The target is a SWIM-type domain-containing protein from Herpetosiphon.

Target sequence: MEFPVVSETQIQAIAGAVNFEQGLEYFEQGMVEAVQAHGASVQASVGDRNNRHYLVSIQIHSVQQIAIQCTCPAQASEFCAHGVAVLLFLSYCAEQVLPATASKVTLDELEPSQLRTLLRDVAEQHPEVSSLVDERIERLGF

Starting binder: SSFLSFSEFFRLIMRLREIAKEEGLSPEEYDDISNALIDLWFKENGPRPNSALYRFYREKRRRRRQ

Modelled complex:
């Protein structure tokens, strides 16, 4: 077993009632997708009804050593509802977790120039976000 | 098209999140940009793995709550 099973009770105690309730709702509605794991690292996406998706990365070393990062706007220092939903998936659906490509390579921060290039490539292919990218990201000094 | 792995793309979005906070983008502006990028990444990397297999979670949850 690559990581411990975190019970629903433990998840609620860590996340608090508000985040737990909302994360349970995401999980029960089937919004947790693409759950993959390698070692103690878990990756997943959590959707909502408006076709928005949030990417979640969780490191589980013990019940006391769980680190959650999420692409949502909420602060990453707390257990967000999306992270709760993924933990619930692991508790109830562990046999459905897929193996991820091993990431033994330490990922460095992308340099600002690399990020700018990637964002421009995306904006060229997707005119619906082109003006927002040009207006906000270019002025931010990438 | 993007060839980034999930991990590389995740780091890109988290870096964008940090930059957005530092430079004063609203949470809504960040959310709009990041979700557009996530949608494009999924288009480029094909269908998501099937997660519908957890449709029996209610039975497992009931058993554990006793």
């Amino acid at each position: 077993m690559e990581f411990p099973v975190v019970s629903e009770t433990q998840i609620q105690a860590i996340a608090g009632a508000v985040n737990f309730e909302q994360g349970l709702e995401y999980f029960e509605q089937g919004m947790v997708e693409a759950v993959q794991a390698h070692g103690a690292s878990v990756q997943a996406s959590v959707g909502d009804r408006n076709n928005r998706h949030y990417l979640v990365s969780i490191q589980i070393h013990s019940v006391q050593q769980i680190a959650i990062q999420c692409t949502c706007p909420a602060q990453a220092s707390e257990f967000c509802a999306h992270g709760v939903a993924v933990l619930l998936f692991l508790s109830y659906c562990a046999e459905q977790v897929l193996p991820a490509t091993a990431s033994k390579v330490t990922l460095d921060e992308l340099e600002p120039s690399q990020l700018r290039t990637l964002l421009r490539d995306v904006a060229e292919q997707h005119p619906e976000v082109s003006s927002l990218v040009d207006e906000r990201i270019e002025r931010l000094g990438f | 098209s993007s060839f980034l792995s999930f991990s590389e793309f995740f780091r890109l979005i988290m870096r964008l999140r940090e930059i957005a906070k530092e430079e004063g983008l609203s949470p809504e502006e960040y959310d709009d940009i990041s979700n557009a990028l996530i949608d494009l990444w999924f288009k480029e990397n094909g269908p998501r793995p099937n997660s519908a297999l957890y449709r029996f979670y209610r039975e497992k949850r009931r058993r554990r709550r006793q």

All structures and outcomes described here are computed predictions, not laboratory measurements.

Problem: The first variant mutates binder Glu18 to Lys, Glu29 to Ser and Tyr30 to Asp. Glu18 has no steady partner, Glu29 pairs with target Arg136, and Tyr30 lies against target Thr71 and Pro73, hydrogen-bonding to the former's backbone. What happens?

Solution: Computed binding goes down sharply, and no reliable pose emerges. Losing the ring and salt bridge may be responsible.

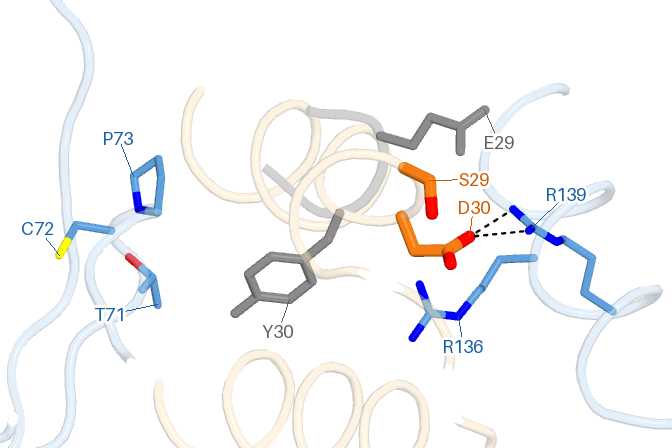
Tyr30 to Asp and Glu29 to Ser (old side chains gray, new orange) near target Thr71, Pro73 and Arg136 (blue). These views use one predicted model apiece and draw its polar contacts as dashes; some don't hold up in repeat predictions, and the text doesn't count them.

Problem: Binder Phe10 touches target Leu55, Val56, Ser57, Gln69 and Thr71, Arg17 hydrogen-bonds to target Cys72's backbone, and Pro49 lacks a steady partner. What about Phe10 to Tyr, Arg17 to Ile and Pro49 to Glu?

Solution: This variant comes out far behind in the prediction, without a dependable pose. Perhaps the hydroxyl crowds a snug site, or isoleucine's inability to donate a side-chain hydrogen bond matters.

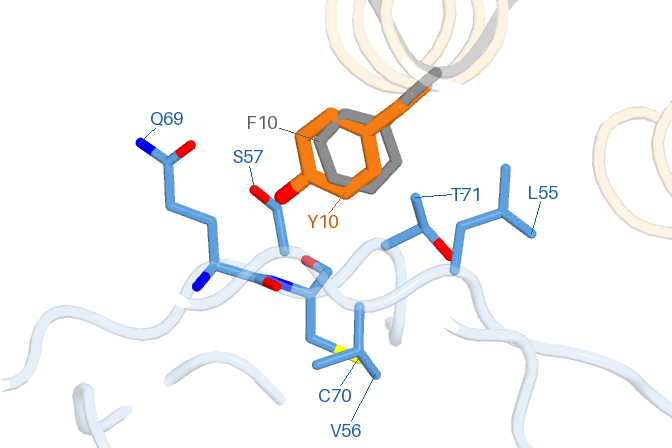
Phe10 to Tyr beside target Leu55, Ser57 and Thr71.

Problem: Binder Leu40 touches target Val122, and binder Tyr54 hydrogen-bonds to target Gly30's backbone. How do Leu40 to Tyr and Tyr54 to Ser fare?

Solution: Predicted binding is improved, making this the parent sequence on which further variants build. Tyr40 spans target Leu118, Asp121, Val122 and Gln125, while Ser54 touches Gly30 without the bond. The ring's broader coverage may help, though neither mutation is tested alone.

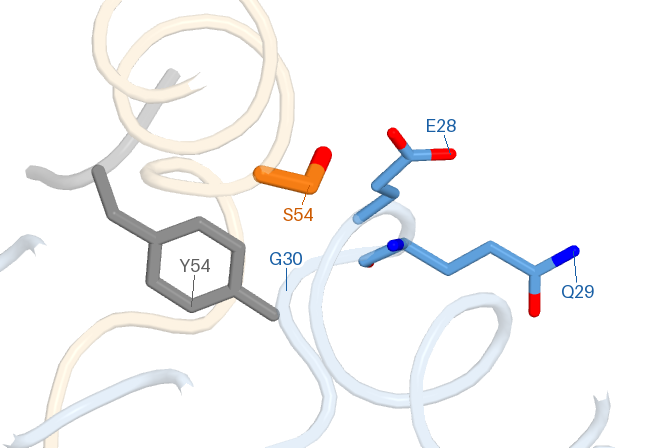
Tyr54 to Ser near target Gly30, with the old binder overlaid on the new pose.

Problem: Binder Asn35 hydrogen-bonds to target His53's backbone, and Arg61 forms salt bridges with target Glu8 and Glu28. What follows from Asn35 to Val and Arg61 to Phe?

Solution: Predicted binding is greatly reduced. The pose shifts, with Val35 against target Arg52 and Phe61 against target Phe27 and Tyr92. Nonpolar contact apparently cannot replace the lost polar bonds.

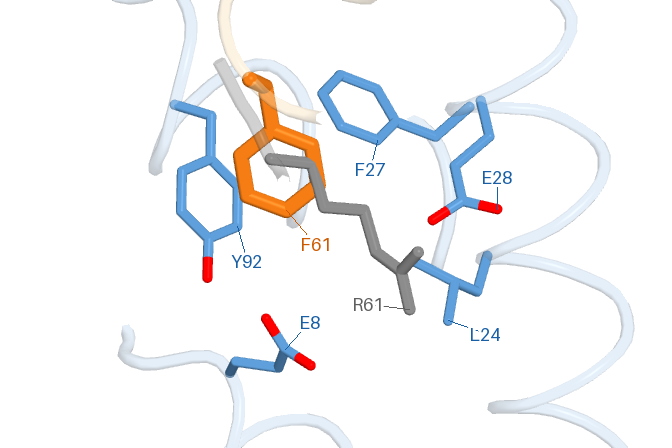
Arg61 to Phe among target Glu8, Phe27, Glu28 and Tyr92.

Problem: Binder Phe3 sits in a loop with no lasting target contact. Does Phe3 to Glu matter?

Solution: Predicted binding is essentially unchanged, probably because glutamate finds no partner either.

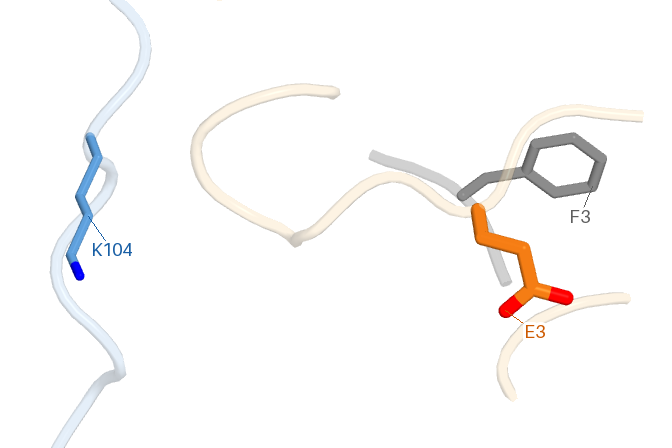
Phe3 to Glu near target Lys104.

Problem: Ile19, in the binder's first helix, rests on target Phe142. What does Ile19 to Val do?

Solution: Computed binding stays about level. Valine keeps that contact and adds target Leu115, so the missing carbon seems dispensable.

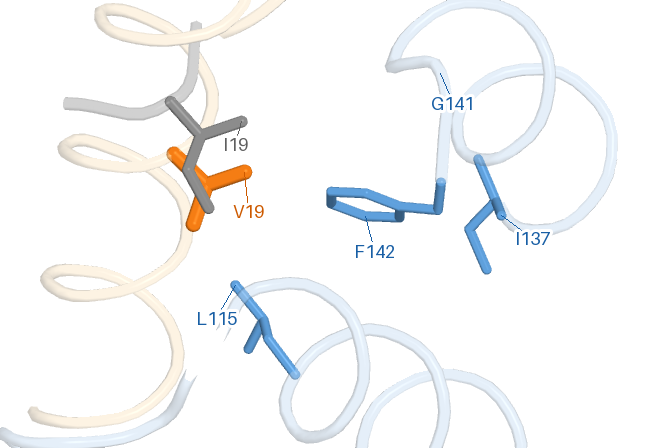
Ile19 to Val beside target Leu115 and Phe142.

Problem: The binder's loop residue Arg48 hydrogen-bonds to target His53. How does Arg48 to Pro compare?

Solution: It roughly ties in the prediction. Proline meets target Glu33 instead, suggesting that the bond is not essential.

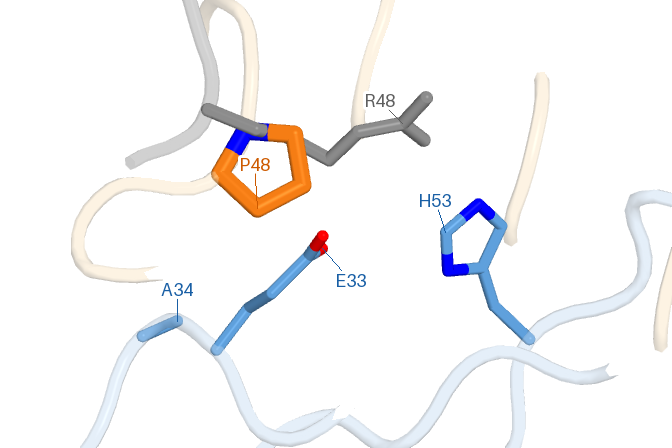
Arg48 to Pro near target Glu33 and His53.

Problem: Binder Ser34 grazes target Thr71, and Lys60 pairs with target Glu95. What comes of Ser34 to His and Lys60 to Arg?

Solution: The variant is a poorer predicted binder. Yet Arg60 keeps the salt bridge, and His34 hydrogen-bonds to Thr71 and touches target Tyr54. Losses elsewhere, including binder Arg17's bond to target Cys70, may outweigh these gains.

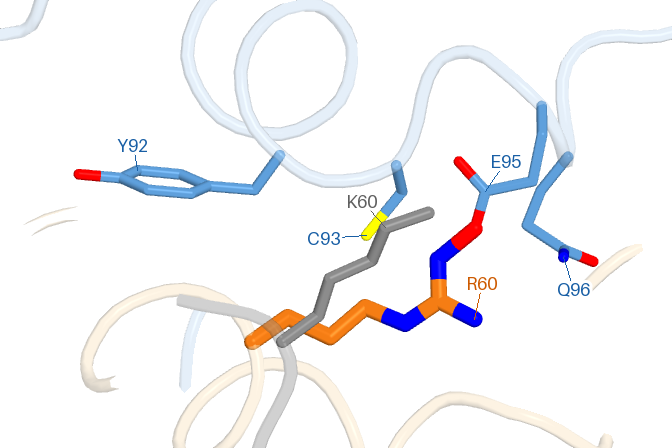
Lys60 to Arg beside target Glu95.

Problem: Back at the binder's unengaged loop position, what about a positive charge, Phe3 to Lys?

Solution: Computed binding hardly moves. Lysine also lacks a steady partner, so this position appears indifferent to charge.

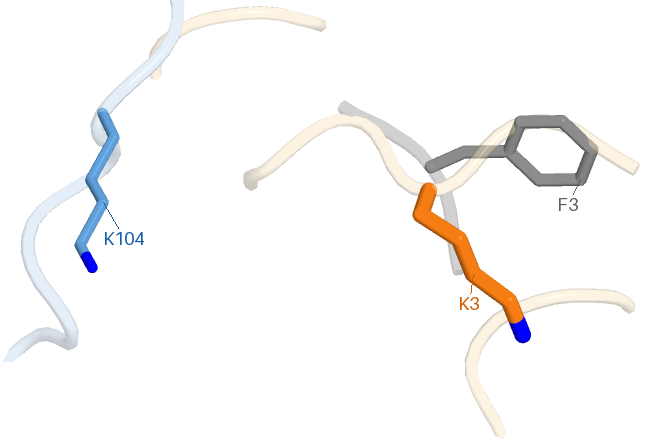
Phe3 to Lys near target Lys104.

Problem: Binder Arg15 brushes target Pro112, while Pro49 now rests on target Glu33 and Ala34. Where do Arg15 to Gln and Pro49 to Met lead?

Solution: Predicted binding is about the same. Gln15 meets target Leu107 and Met49 only skims target Leu98, so gains and losses may cancel.

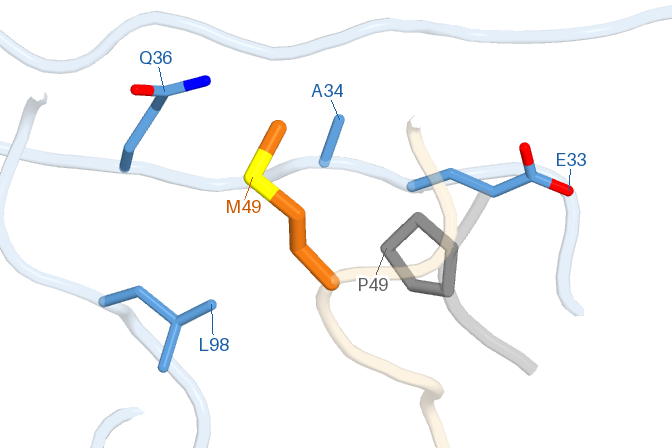
Pro49 to Met near target Glu33, Ala34 and Leu98.

Problem: Binder Tyr40 covers the target helix around Val122, Arg58 hydrogen-bonds to target Glu28's backbone, and Arg65 pairs with target Glu8. What about Tyr40 to Trp, Arg58 to Asn and Arg65 to Met?

Solution: Computed binding goes down. Asn58 preserves the bond, but Trp40 retains only Val122 and Met65 loses the salt bridge. The larger ring may fit less well, though its effect is not isolated.

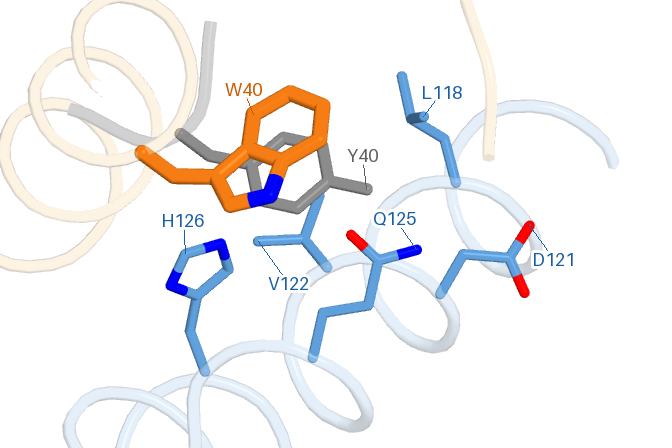
Tyr40 to Trp beside target Leu118, Val122 and Gln125.

Problem: Binder Ser1 has no stable contact, Phe42 touches target Ser45, His53 and Leu55, and Arg65 pairs with target Glu8. How do Ser1 to Trp, Phe42 to Leu and Arg65 to Tyr fare?

Solution: The variant comes out about even in the prediction. Leu42 keeps only His53 and the salt bridge disappears, but Trp1 reaches target Leu118, possibly compensating.

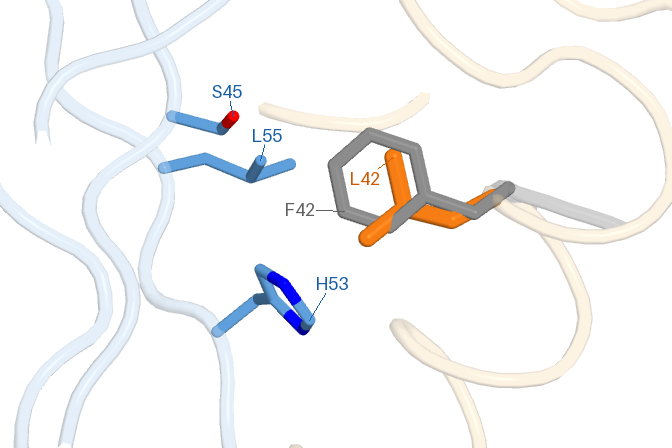
Phe42 to Leu near target Ser45, His53 and Leu55.

Problem: Binder Arg11 and Arg15 lightly touch target Leu107 and Pro112 respectively, while Ile38 sits against target His53 and Leu55. What results from Arg11 to Met, Arg15 to Glu and Ile38 to Leu?

Solution: This is a much poorer predicted binder. Leu38 keeps both partners, Met11 and Glu15 have none, and binder Leu25 leaves target Arg136 and Ile137. The local contacts do not explain so large a drop.

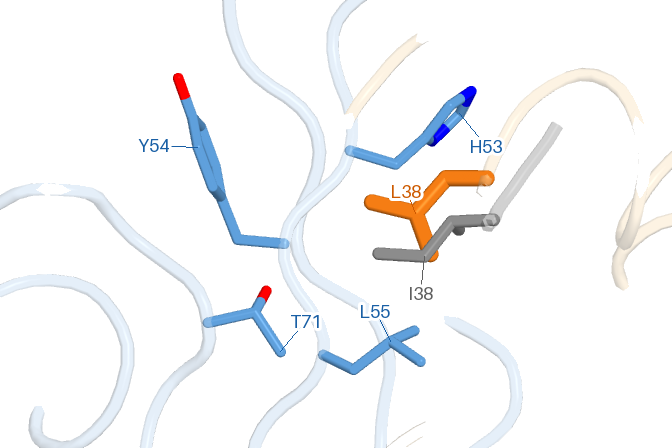
Ile38 to Leu beside target His53 and Leu55.

Problem: In the binder's loops, Ser1 is unengaged, Leu25 contacts target Leu132, Arg136 and Ile137, and Arg48 bonds to target His53. What about Ser1 to Tyr, Leu25 to Ile and Arg48 to Thr?

Solution: Computed binding goes down steeply. Tyr1 hydrogen-bonds to target Asp121, but Ile25 keeps only Arg136 and Thr48 loses His53. Since proline is tolerated at 48, isoleucine's different branching is a plausible suspect.

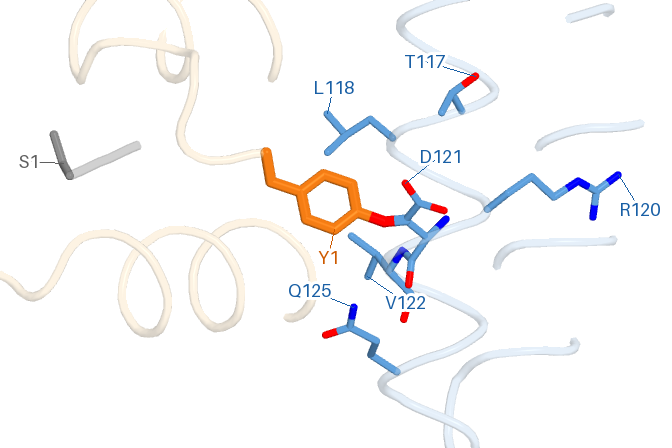
Ser1 to Tyr near target Leu118 and Asp121, with the old binder overlaid on the new pose.

Problem: Arg17, in the binder's first helix, hydrogen-bonds to target Cys70's backbone and touches target Gln75. Does Arg17 to Lys make a difference?

Solution: It comes out ahead in the prediction and enters the parent sequence. Lys17 bonds to the backbones of target Cys70, Cys72 and Ala74 and lies against Pro73. Its compact ammonium group probably fits these clustered carbonyls better than arginine's broad, flat tip.

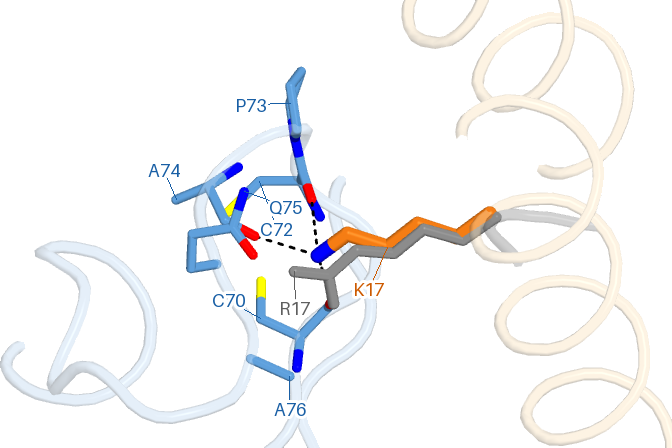
Arg17 to Lys among target Cys70, Cys72, Pro73 and Ala74.

Problem: Binder Phe6 touches target Gln43 and Leu55, and Arg11 touches target Leu107. Binder Asp31 forms a salt bridge with target Arg52 and a hydrogen bond with target Tyr54. What follows from Phe6 to Leu, Arg11 to Glu and Asp31 to Leu?

Solution: The variant is a better predicted binder and becomes the parent sequence. Leu6 adds target Gln36, while Glu11 only grazes Leu107. Leu31 keeps a backbone bond to Arg52 and nestles against target Arg52, Tyr54 and Pro73. Nonpolar packing may repay the lost side-chain bonds, but no single mutation can be credited.

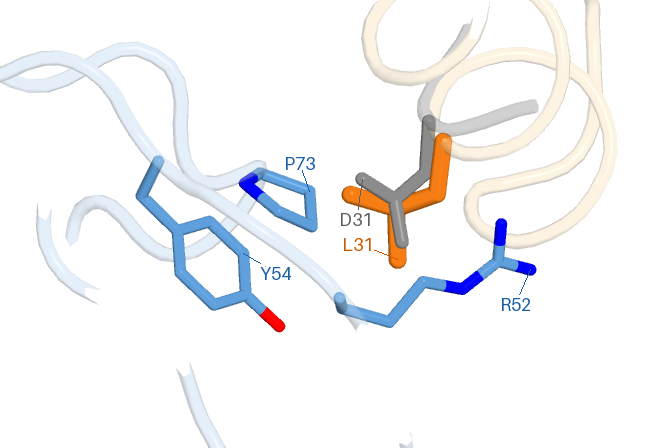
Asp31 to Leu beside target Arg52, Tyr54 and Pro73.

Problem: Ser7, in the binder's first helix, touches target Gln43. What does Ser7 to Gln do?

Solution: Predicted binding is effectively unchanged, and the parent sequence stands. Gln7 hydrogen-bonds to target Gln43 and Ser57, perhaps merely replacing bonds to water.

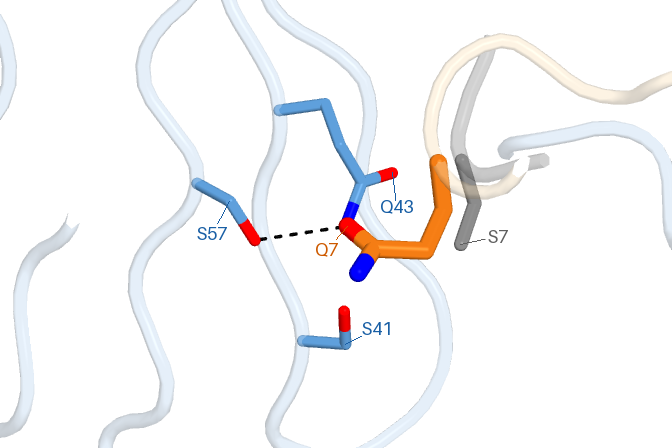
Ser7 to Gln near target Gln43 and Ser57.

The best design, far ahead of the start in the prediction, carries Phe6 to Leu, Arg11 to Glu, Arg17 to Lys, Asp31 to Leu, Leu40 to Tyr and Tyr54 to Ser.

Final binder: SSFLSLSEFFELIMRLKEIAKEEGLSPEEYLDISNALIDYWFKENGPRPNSALSRFYREKRRRRRQ

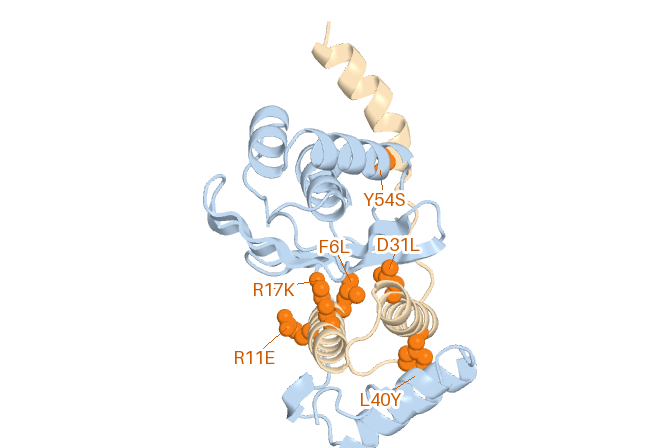
The final complex, with the target pale blue, the binder pale orange and mutated side chains as orange spheres.

What does this target want? The predictions most clearly favor lysine at binder position 17, facing the target backbone around Cys70 and Cys72. On evidence from combined mutations, they also favor binder rings Phe10 and Tyr30 around target Thr71, leucines at 6, 25 and 31, tyrosine at 40 along the target's Val122 helix, and a small serine at 54. Polar side chains appear preferred where binder Asn35 meets target His53's backbone and binder Arg61 meets target Glu8 and Glu28.

Binder positions 3, 7, 19 and 48 tolerate the single mutations tried. The predictions argue against stripping the polar anchors, disturbing Phe10, Leu25 or Tyr30, enlarging Tyr40, or assuming that an extra hydrogen bond will help.